Target, a transferase from Fibrobacter sp. UWB4: MRINPSMDINVGKHVWIGHDVKVLKGANVGNNSIVATGAIVTKNDYPSNVIIGGVGKILKENIDWCPQRI

Starting design, an 88-residue minibinder: SEAEEIAEIIVAAIEAGAAESPEKRVRVVIRFNDDDTVTITVGGESVVMSFPNAKDKRRQIFRFLRRKYKNIRITKDGTIEFIIVKDN

Folding the sequences together gives this model.
């Protein structure tokens, strides 16, 4: 069965999403990322391990998750 | 300022982590590491990001964070700690 991939929203694994986020059609959020409160996540293929904020902005790259901080 | 920009990025991580936590009371710990990274722990999960010179700016960063978070404190070793109490 074929889905319409150009209109899909995909959010990867281990993503923190703040309050009042709007994710638009065609936005793909990579794994291990953070979406800031109030962000409008515009159509794009966002890389993994970033913080997304504002209107489609990458605020920080190369964030790393620590496997067992208390 | 650079300290303000760092604080804003830290707040973005804290607020997203608090939103994801199921708990009403969410513990936050910010550790300034010796390798120019900062570890941000929210509700038992931690993220690490690189901020050159952040350790030297800890007091300034703390000052910006204090504007937003109540009962925030800095320990002897320079770790910043507080609890977020979420609204219902």
């Amino acid at each position: 069965m074929r889905i319409n991939p150009s209109m899909d929203i995909n959010v990867g694994k281990h993503v923190w999403i703040g309050h009042d986020v709007k994710v638009l059609k065609g936005a793909n959020v990579g794994n291990n990322s953070i979406v800031a409160t109030g962000a409008i996540v515009t159509k794009n293929d966002y890389p993994s391990n970033v913080i997304i904020g504002g209107v489609g902005k990458i605020l920080k790259e190369n964030i790393d998750w620590c496997p067992q901080r208390i | 300022s650079e300290a303000e920009e760092i604080a804003e990025i830290i707040v973005a991580a804290i607020e997203a982590g608090a939103a994801e936590s199921p708990e009403k009371r969410v513990r936050v710990v910010i550790r300034f590491n010796d390798d120019d990274t900062v570890t941000i722990t929210v509700g038992g999960e931690s993220v690490v990001m690189s901020f050159p010179n952040a350790k030297d700016k800890r007091r300034q960063i703390f000052r910006f964070l204090r504007r937003k978070y109540k009962n925030i404190r800095i320990t002897k070793d320079g770790t910043i700690e507080f609890i977020i109490v979420k609204d219902n």

Nothing here is measured; every structure and outcome is a computed prediction.

The binder's first helix and third strand cover a target surface that includes Trp16, Ile34, Ile51 and Ile63. That strand also forms backbone hydrogen bonds with the target's Asp64 and Cys66. All swaps are in the binder, and each candidate is built on, and compared with, the best design so far.

After Glu20Asn, does the binder bind the target more or less avidly?

Prediction: More avidly, it seems. Asn20, on the first helix, still rests against target Trp16 but loses the glutamate's hydrogen bond to the backbone of target Ile17. Shedding a charge beside the aromatic ring may outweigh that loss. The swap is carried forward.

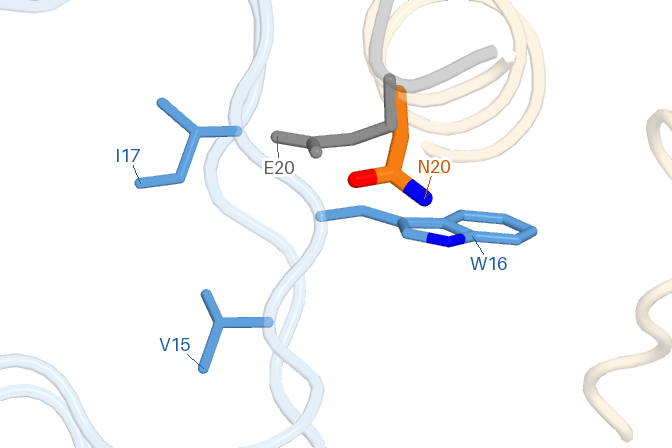
Glu20Asn, with the old side chain gray, the new one orange, and target Val15, Trp16 and Ile17 blue. In every panel, a dashed line is a polar contact in that particular model; only those that persist from model to model count as bonds in the text.

True or false: Ala16Glu with Met49Trp strengthens binding.

Prediction: False; binding gets far weaker. Helix residue Ala16 lies against target Trp16, and third-strand Met49 nestles among target Ile51, Lys60 and Ile63. The candidate cannot be placed reliably, so its contacts are unknown. A buried charge, an oversized ring or both may be responsible.

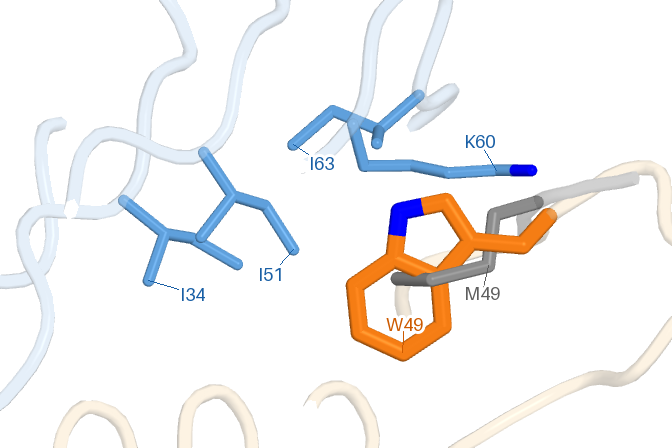
Met49Trp, overlaid on the earlier pose, with target Ile34, Ile51, Lys60 and Ile63.

Should the pairing of Ala12Tyr and Glu45Leu be avoided?

Prediction: Yes, binding drops sharply. Helix residue Ala12 grazes target Ile34, Ala36 and Ile51, while third-strand Glu45 hydrogen-bonds to target His14 and Trp16. No trustworthy arrangement emerges after the swaps. Tyrosine may not fit, and a leucine side chain cannot make those bonds.

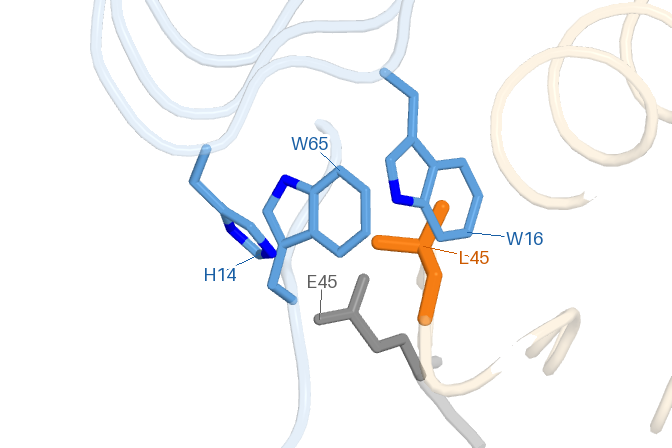
Glu45Leu, overlaid on the earlier pose, with target His14, Trp16 and Trp65.

After Val42Ile, how well does this binder bind?

Prediction: Probably about as well as before. Either side chain reaches from the second strand to target Trp16. Binder Glu45 loses its hydrogen bond to that ring, with no evident net cost. Valine stays.

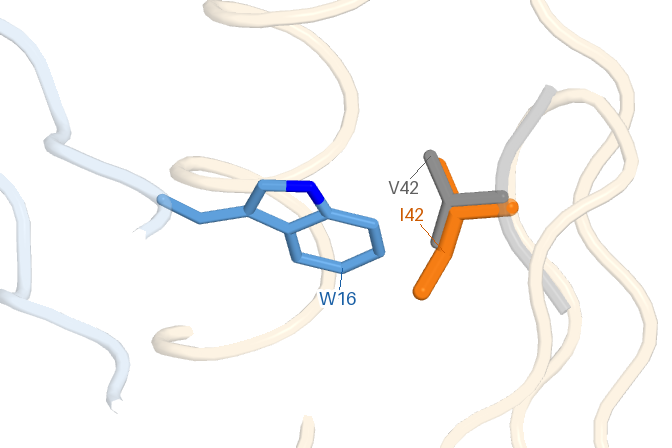
Val42Ile beside target Trp16.

After Ala12Ser and Ala13Gly, is binding more or less avid?

Prediction: Less avid, it seems. Both helix positions keep their light contacts, and Ser12 also brushes target Leu59. The contacts explain little, but serine and glycine favor a helix less than alanine does, and both offer less nonpolar surface to target Ile34.

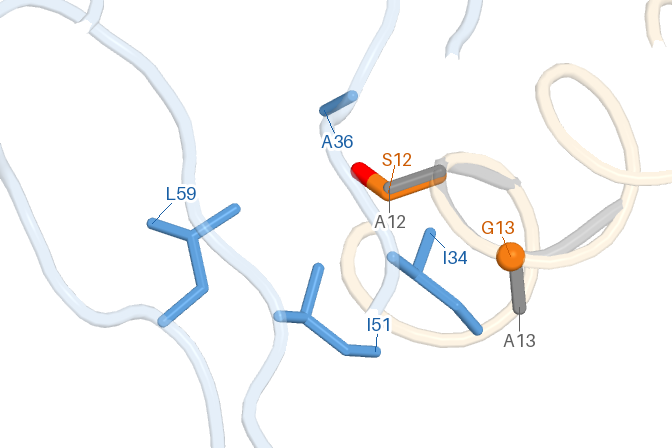
Ala12Ser and Ala13Gly with target Ile34, Ala36, Ile51 and Leu59.

True or false: Ala13Val with Val48Lys strengthens binding.

Prediction: True, binding improves. Where Ala13 only skims the target, Val13 presses against its Ile34. On the third strand, Lys48 keeps the backbone bond to target Asp64 but gives up valine's contact with target Cys66. Binder Glu45 also loses its hydrogen bond to target Trp16. Fuller hydrophobic packing at position 13 is a plausible cause of the gain, though neither swap is tested alone. Both are carried forward.

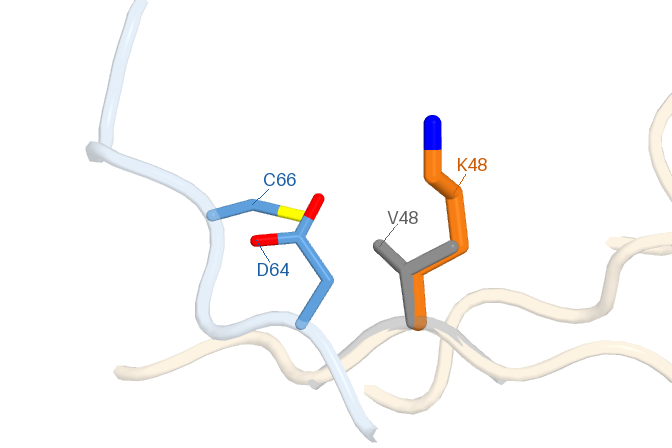
Val48Lys with target Asp64 and Cys66.

Should Glu15Asp together with Gly44Asn be avoided?

Prediction: Not necessarily; the pair is neutral. Helix position 15 stays at the fringe of target Thr37, and loop position 44 loses a faint contact with target Gln68. Binder Glu45 gains contact with target Trp65, without apparent benefit. Neither swap is kept.

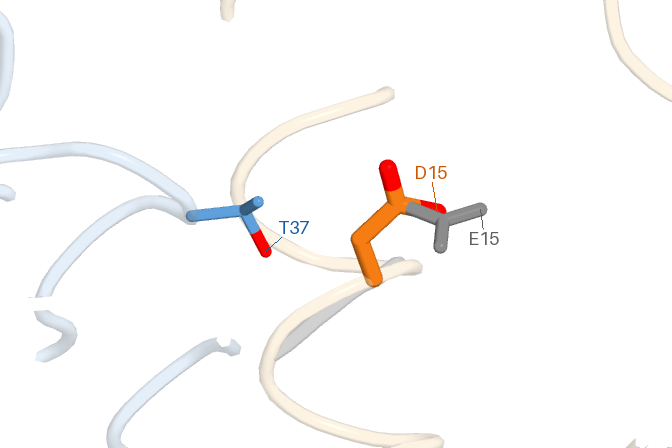
Glu15Asp near target Thr37.

With Gly44Asn alone, how well does the binder bind?

Prediction: Probably about as well as before. The loop now makes a backbone hydrogen bond to target Gln68, but a bond at the rim may merely replace one with water. Glycine stays.

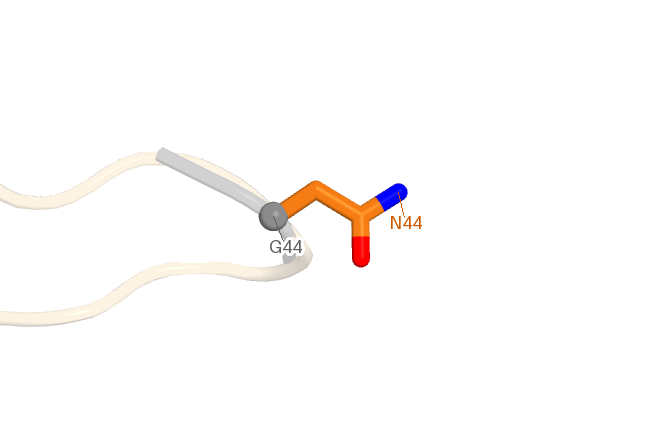
Gly44Asn, with no target residue close enough to draw.

Do Glu15Asp and Thr39Ile make binding more or less avid?

Prediction: Apparently neither; binding looks unchanged. Asp15 grazes target Thr37 as glutamate does, and second-strand Ile39 just reaches target Cys66. Binder Val47 gains packing against target Trp16 and Ile34, yet the best design so far stands.

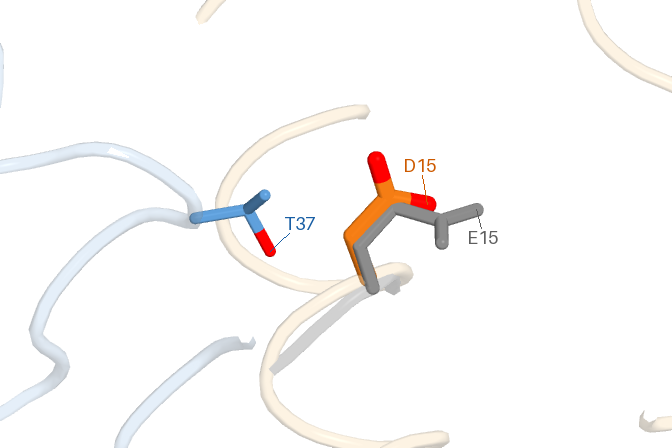
Glu15Asp alongside target Thr37.

True or false: Gly44Asn with Ser50Lys strengthens binding.

Prediction: False; binding is essentially unchanged. Asn44 finds no lasting partner here. Third-strand position 50 bonds to target Lys60 through its backbone, which lysine preserves. Neither swap is adopted.

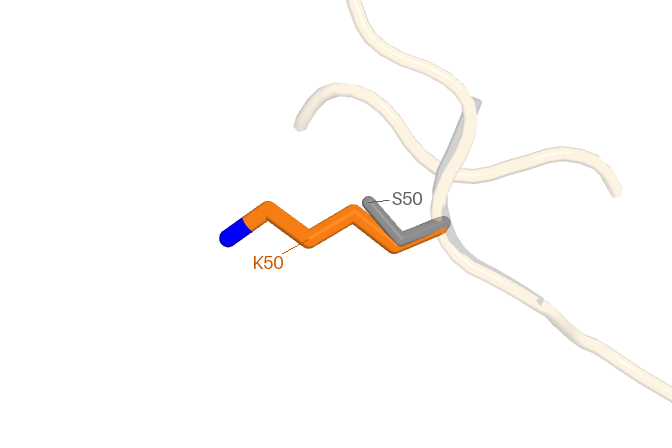
Ser50Lys, with no target residue near enough to show.

Should Thr79Asp be avoided?

Prediction: Not necessarily; it is neutral. Neither residue at this fifth-strand position makes steady contact with the target, which probably explains the indifference. Threonine stays.

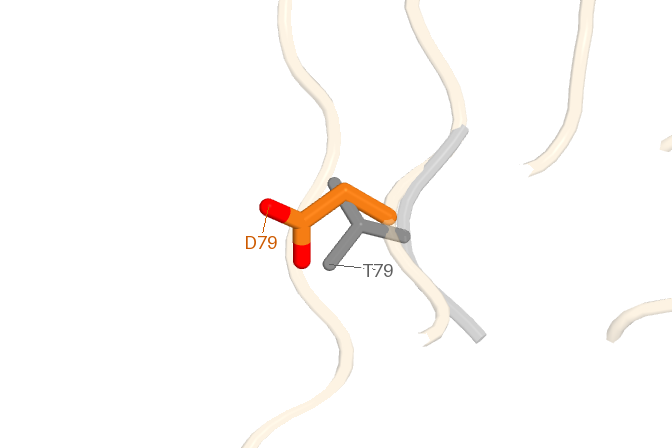
Thr79Asp, with no target residue within drawing range.

After Asn20Gln and Lys48Met, how well does the binder bind?

Prediction: Probably about as well as before. Gln20 stays on target Trp16 and restores the hydrogen bond to the backbone of target Ile17. Met48 keeps the backbone pairing with target Asp64 and also leans on that residue. The tie fits the idea that an uncharged side chain at position 20 matters more than the bond, although the swaps could offset each other. Neither is kept.

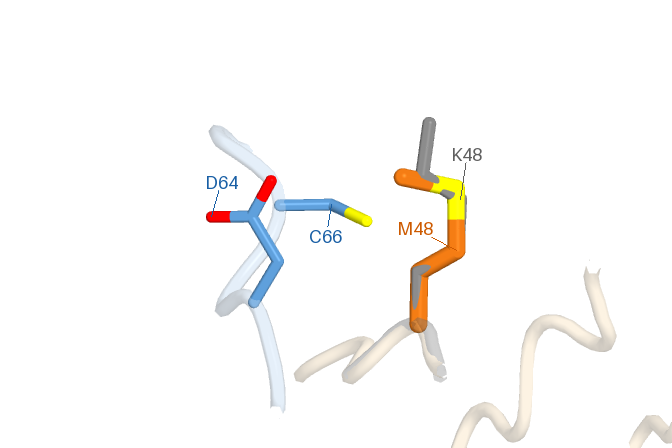
Lys48Met with target Asp64 and Cys66.

After Val28Ile and Thr39Ile, does the binder hold the target more or less avidly?

Prediction: Apparently neither. First-strand position 28 has no steady target contact in either form. Ile39 again brushes target Cys66, and binder Val47 again settles against target Trp16 and Ile34, without earning the candidate a place.

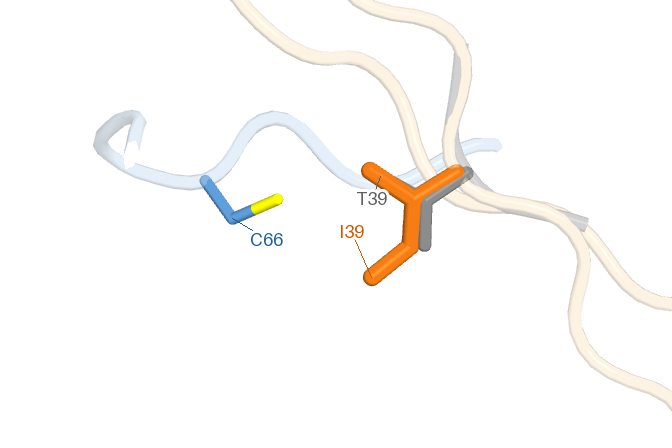
Thr39Ile near target Cys66.

True or false: Ala12Gly with Lys48Arg strengthens binding.

Prediction: False; binding gets weaker. In the best design so far, Ala12 sits snugly on target Ala36, which glycine scarcely reaches. Arg48 keeps the backbone bond to target Asp64 and adds packing and a salt bridge there. The missing methyl group and a more flexible helix may outweigh these gains, but the two effects are not separated.

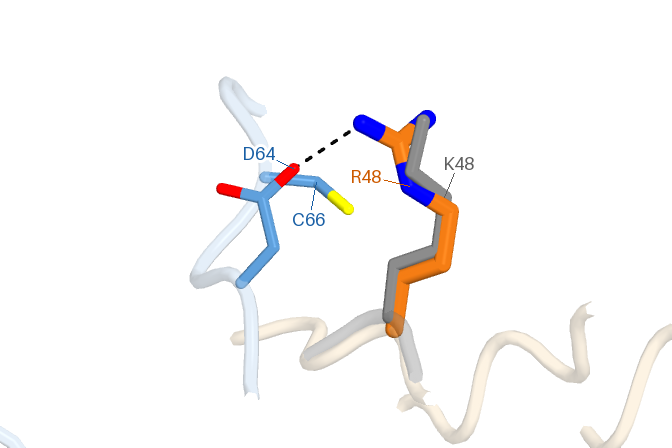
Lys48Arg with target Asp64 and Cys66.

Should Glu15Asp on its own be avoided?

Prediction: Not necessarily; it is neutral. The shorter side chain keeps both the charge and the glancing contact with target Thr37. Glutamate stays.

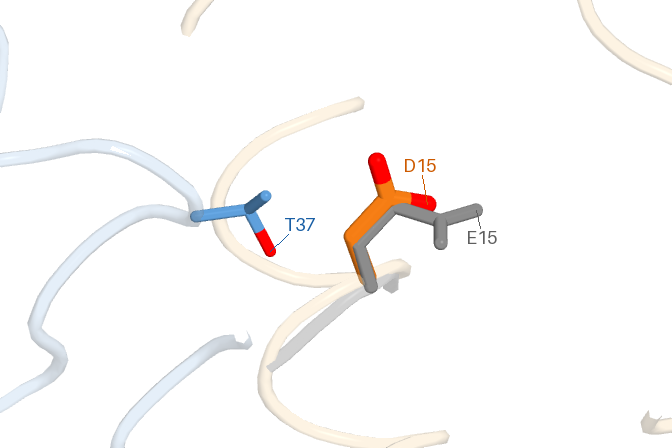
Glu15Asp and target Thr37.

After Ser46Thr and Phe51Glu, how well does the binder bind?

Prediction: Probably much as before. Third-strand Thr46 retains serine's packing and backbone bond with target Cys66. Loop residue Glu51 lies along target Lys60, as phenylalanine does, and adds a salt bridge. Binder Val47 gains contact with target Trp16 and Ile34, while binder Met49 loses target Ile51. Gains and losses may cancel, and neither swap is kept.

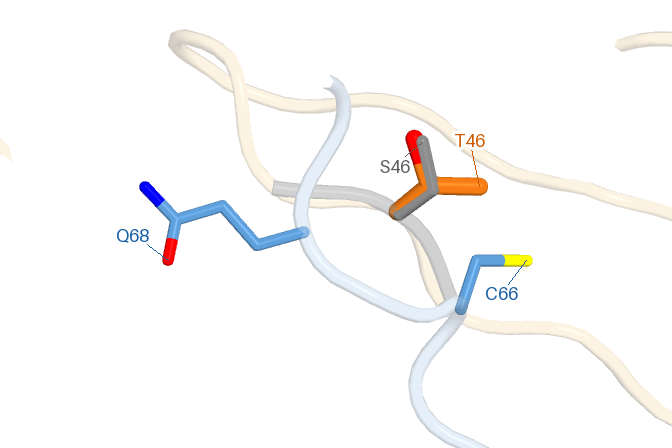
Ser46Thr with target Cys66 and Gln68.

With Val13Ala and Glu45Asp, is binding more or less avid?

Prediction: Less avid, it seems. Ala13 gives up close packing on target Ile34. Asp45 still meets target Trp16 but loses the hydrogen bond to target His14, presumably for lack of reach. Either shortening could account for the decline.

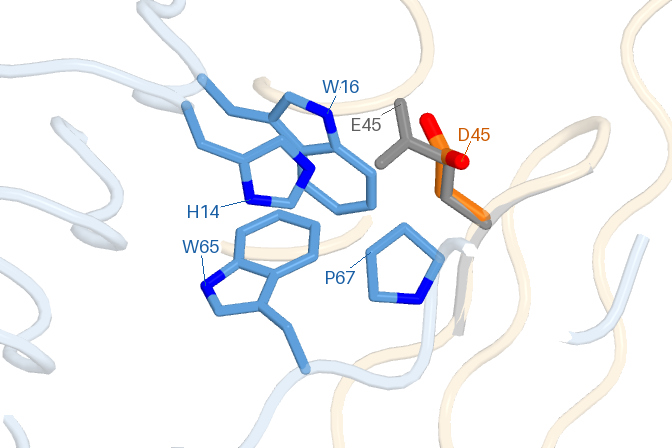
Glu45Asp with target His14, Trp16, Trp65 and Pro67.

True or false: Lys68Arg strengthens binding.

Prediction: False; binding is essentially unchanged. One positive residue replaces another on the binder's second helix, and neither steadily engages the target. Lysine stays.

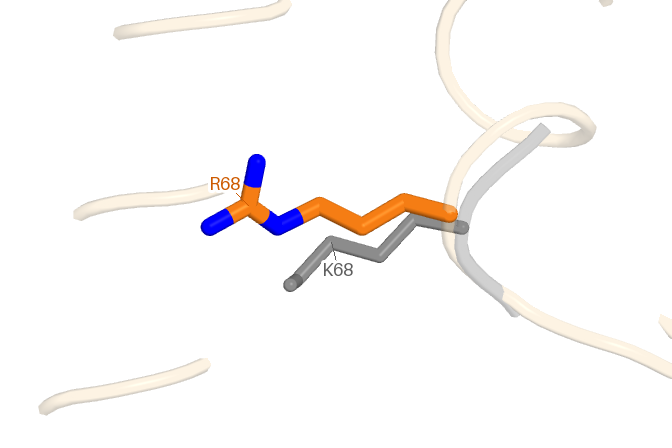
Lys68Arg, with no target residue close enough to draw.

Should Glu2Ala combined with Ser50Lys be avoided?

Prediction: Not necessarily; the combination is neutral. Position 2, at the start of the first helix, has no lasting target contact, and Lys50 again preserves the backbone bond to target Lys60. Neither swap is adopted.

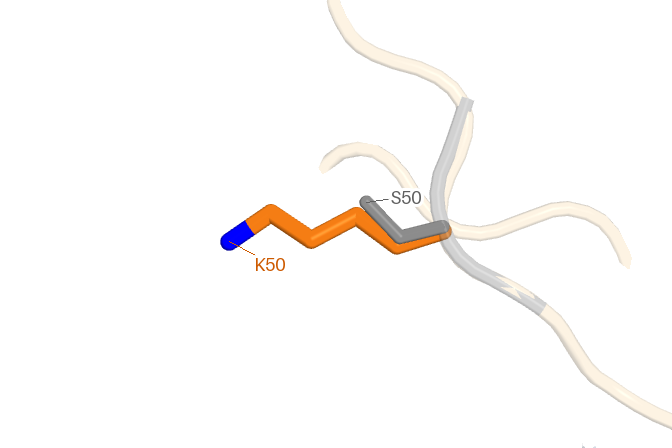
Ser50Lys, with no target residue within drawing range.

The best design overall carries Ala13Val, Glu20Asn and Val48Lys. It is predicted to bind better than the starting design, and its interface is modelled with confidence.

Final design: SEAEEIAEIIVAVIEAGAANSPEKRVRVVIRFNDDDTVTITVGGESVKMSFPNAKDKRRQIFRFLRRKYKNIRITKDGTIEFIIVKDN

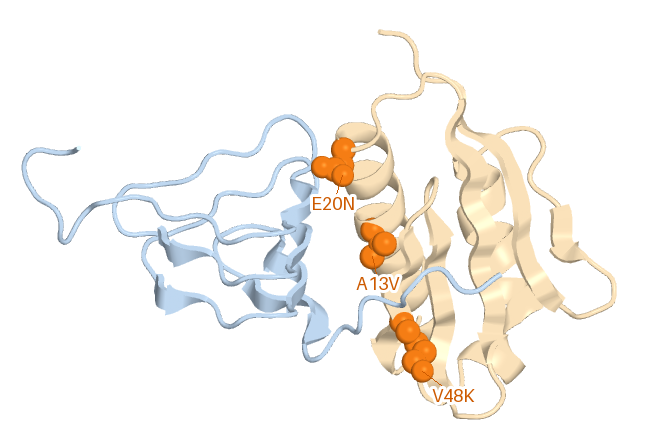
The final complex, with the target pale blue, the binder pale orange, and the Ala13Val, Glu20Asn and Val48Lys side chains as orange spheres.

The predictions favor a first helix that presents compact nonpolar side chains: Ala12 against target Ala36, Val13 against target Ile34, and Ala16 against target Trp16. Around that tryptophan, they favor a neutral amide at binder position 20, valine or isoleucine at 42, and a glutamate at 45 that also reaches target His14.

Along the third strand, the favored design keeps backbone bonds from positions 46, 48 and 50 to target Cys66, Asp64 and Lys60, with some freedom in those side chains. Between them, binder Val47 covers target Ile63 and Trp65, and binder Met49 fits among target Ile51, Lys60 and Ile63.

The predictions argue against glycine at binder position 12 or 13, large rings at 12 or 49, a charge at 16, and leucine or aspartate at 45, although each warning rests on paired swaps. Candidates that add peripheral hydrogen bonds or salt bridges, or alter residues away from the interface, show no predicted gain.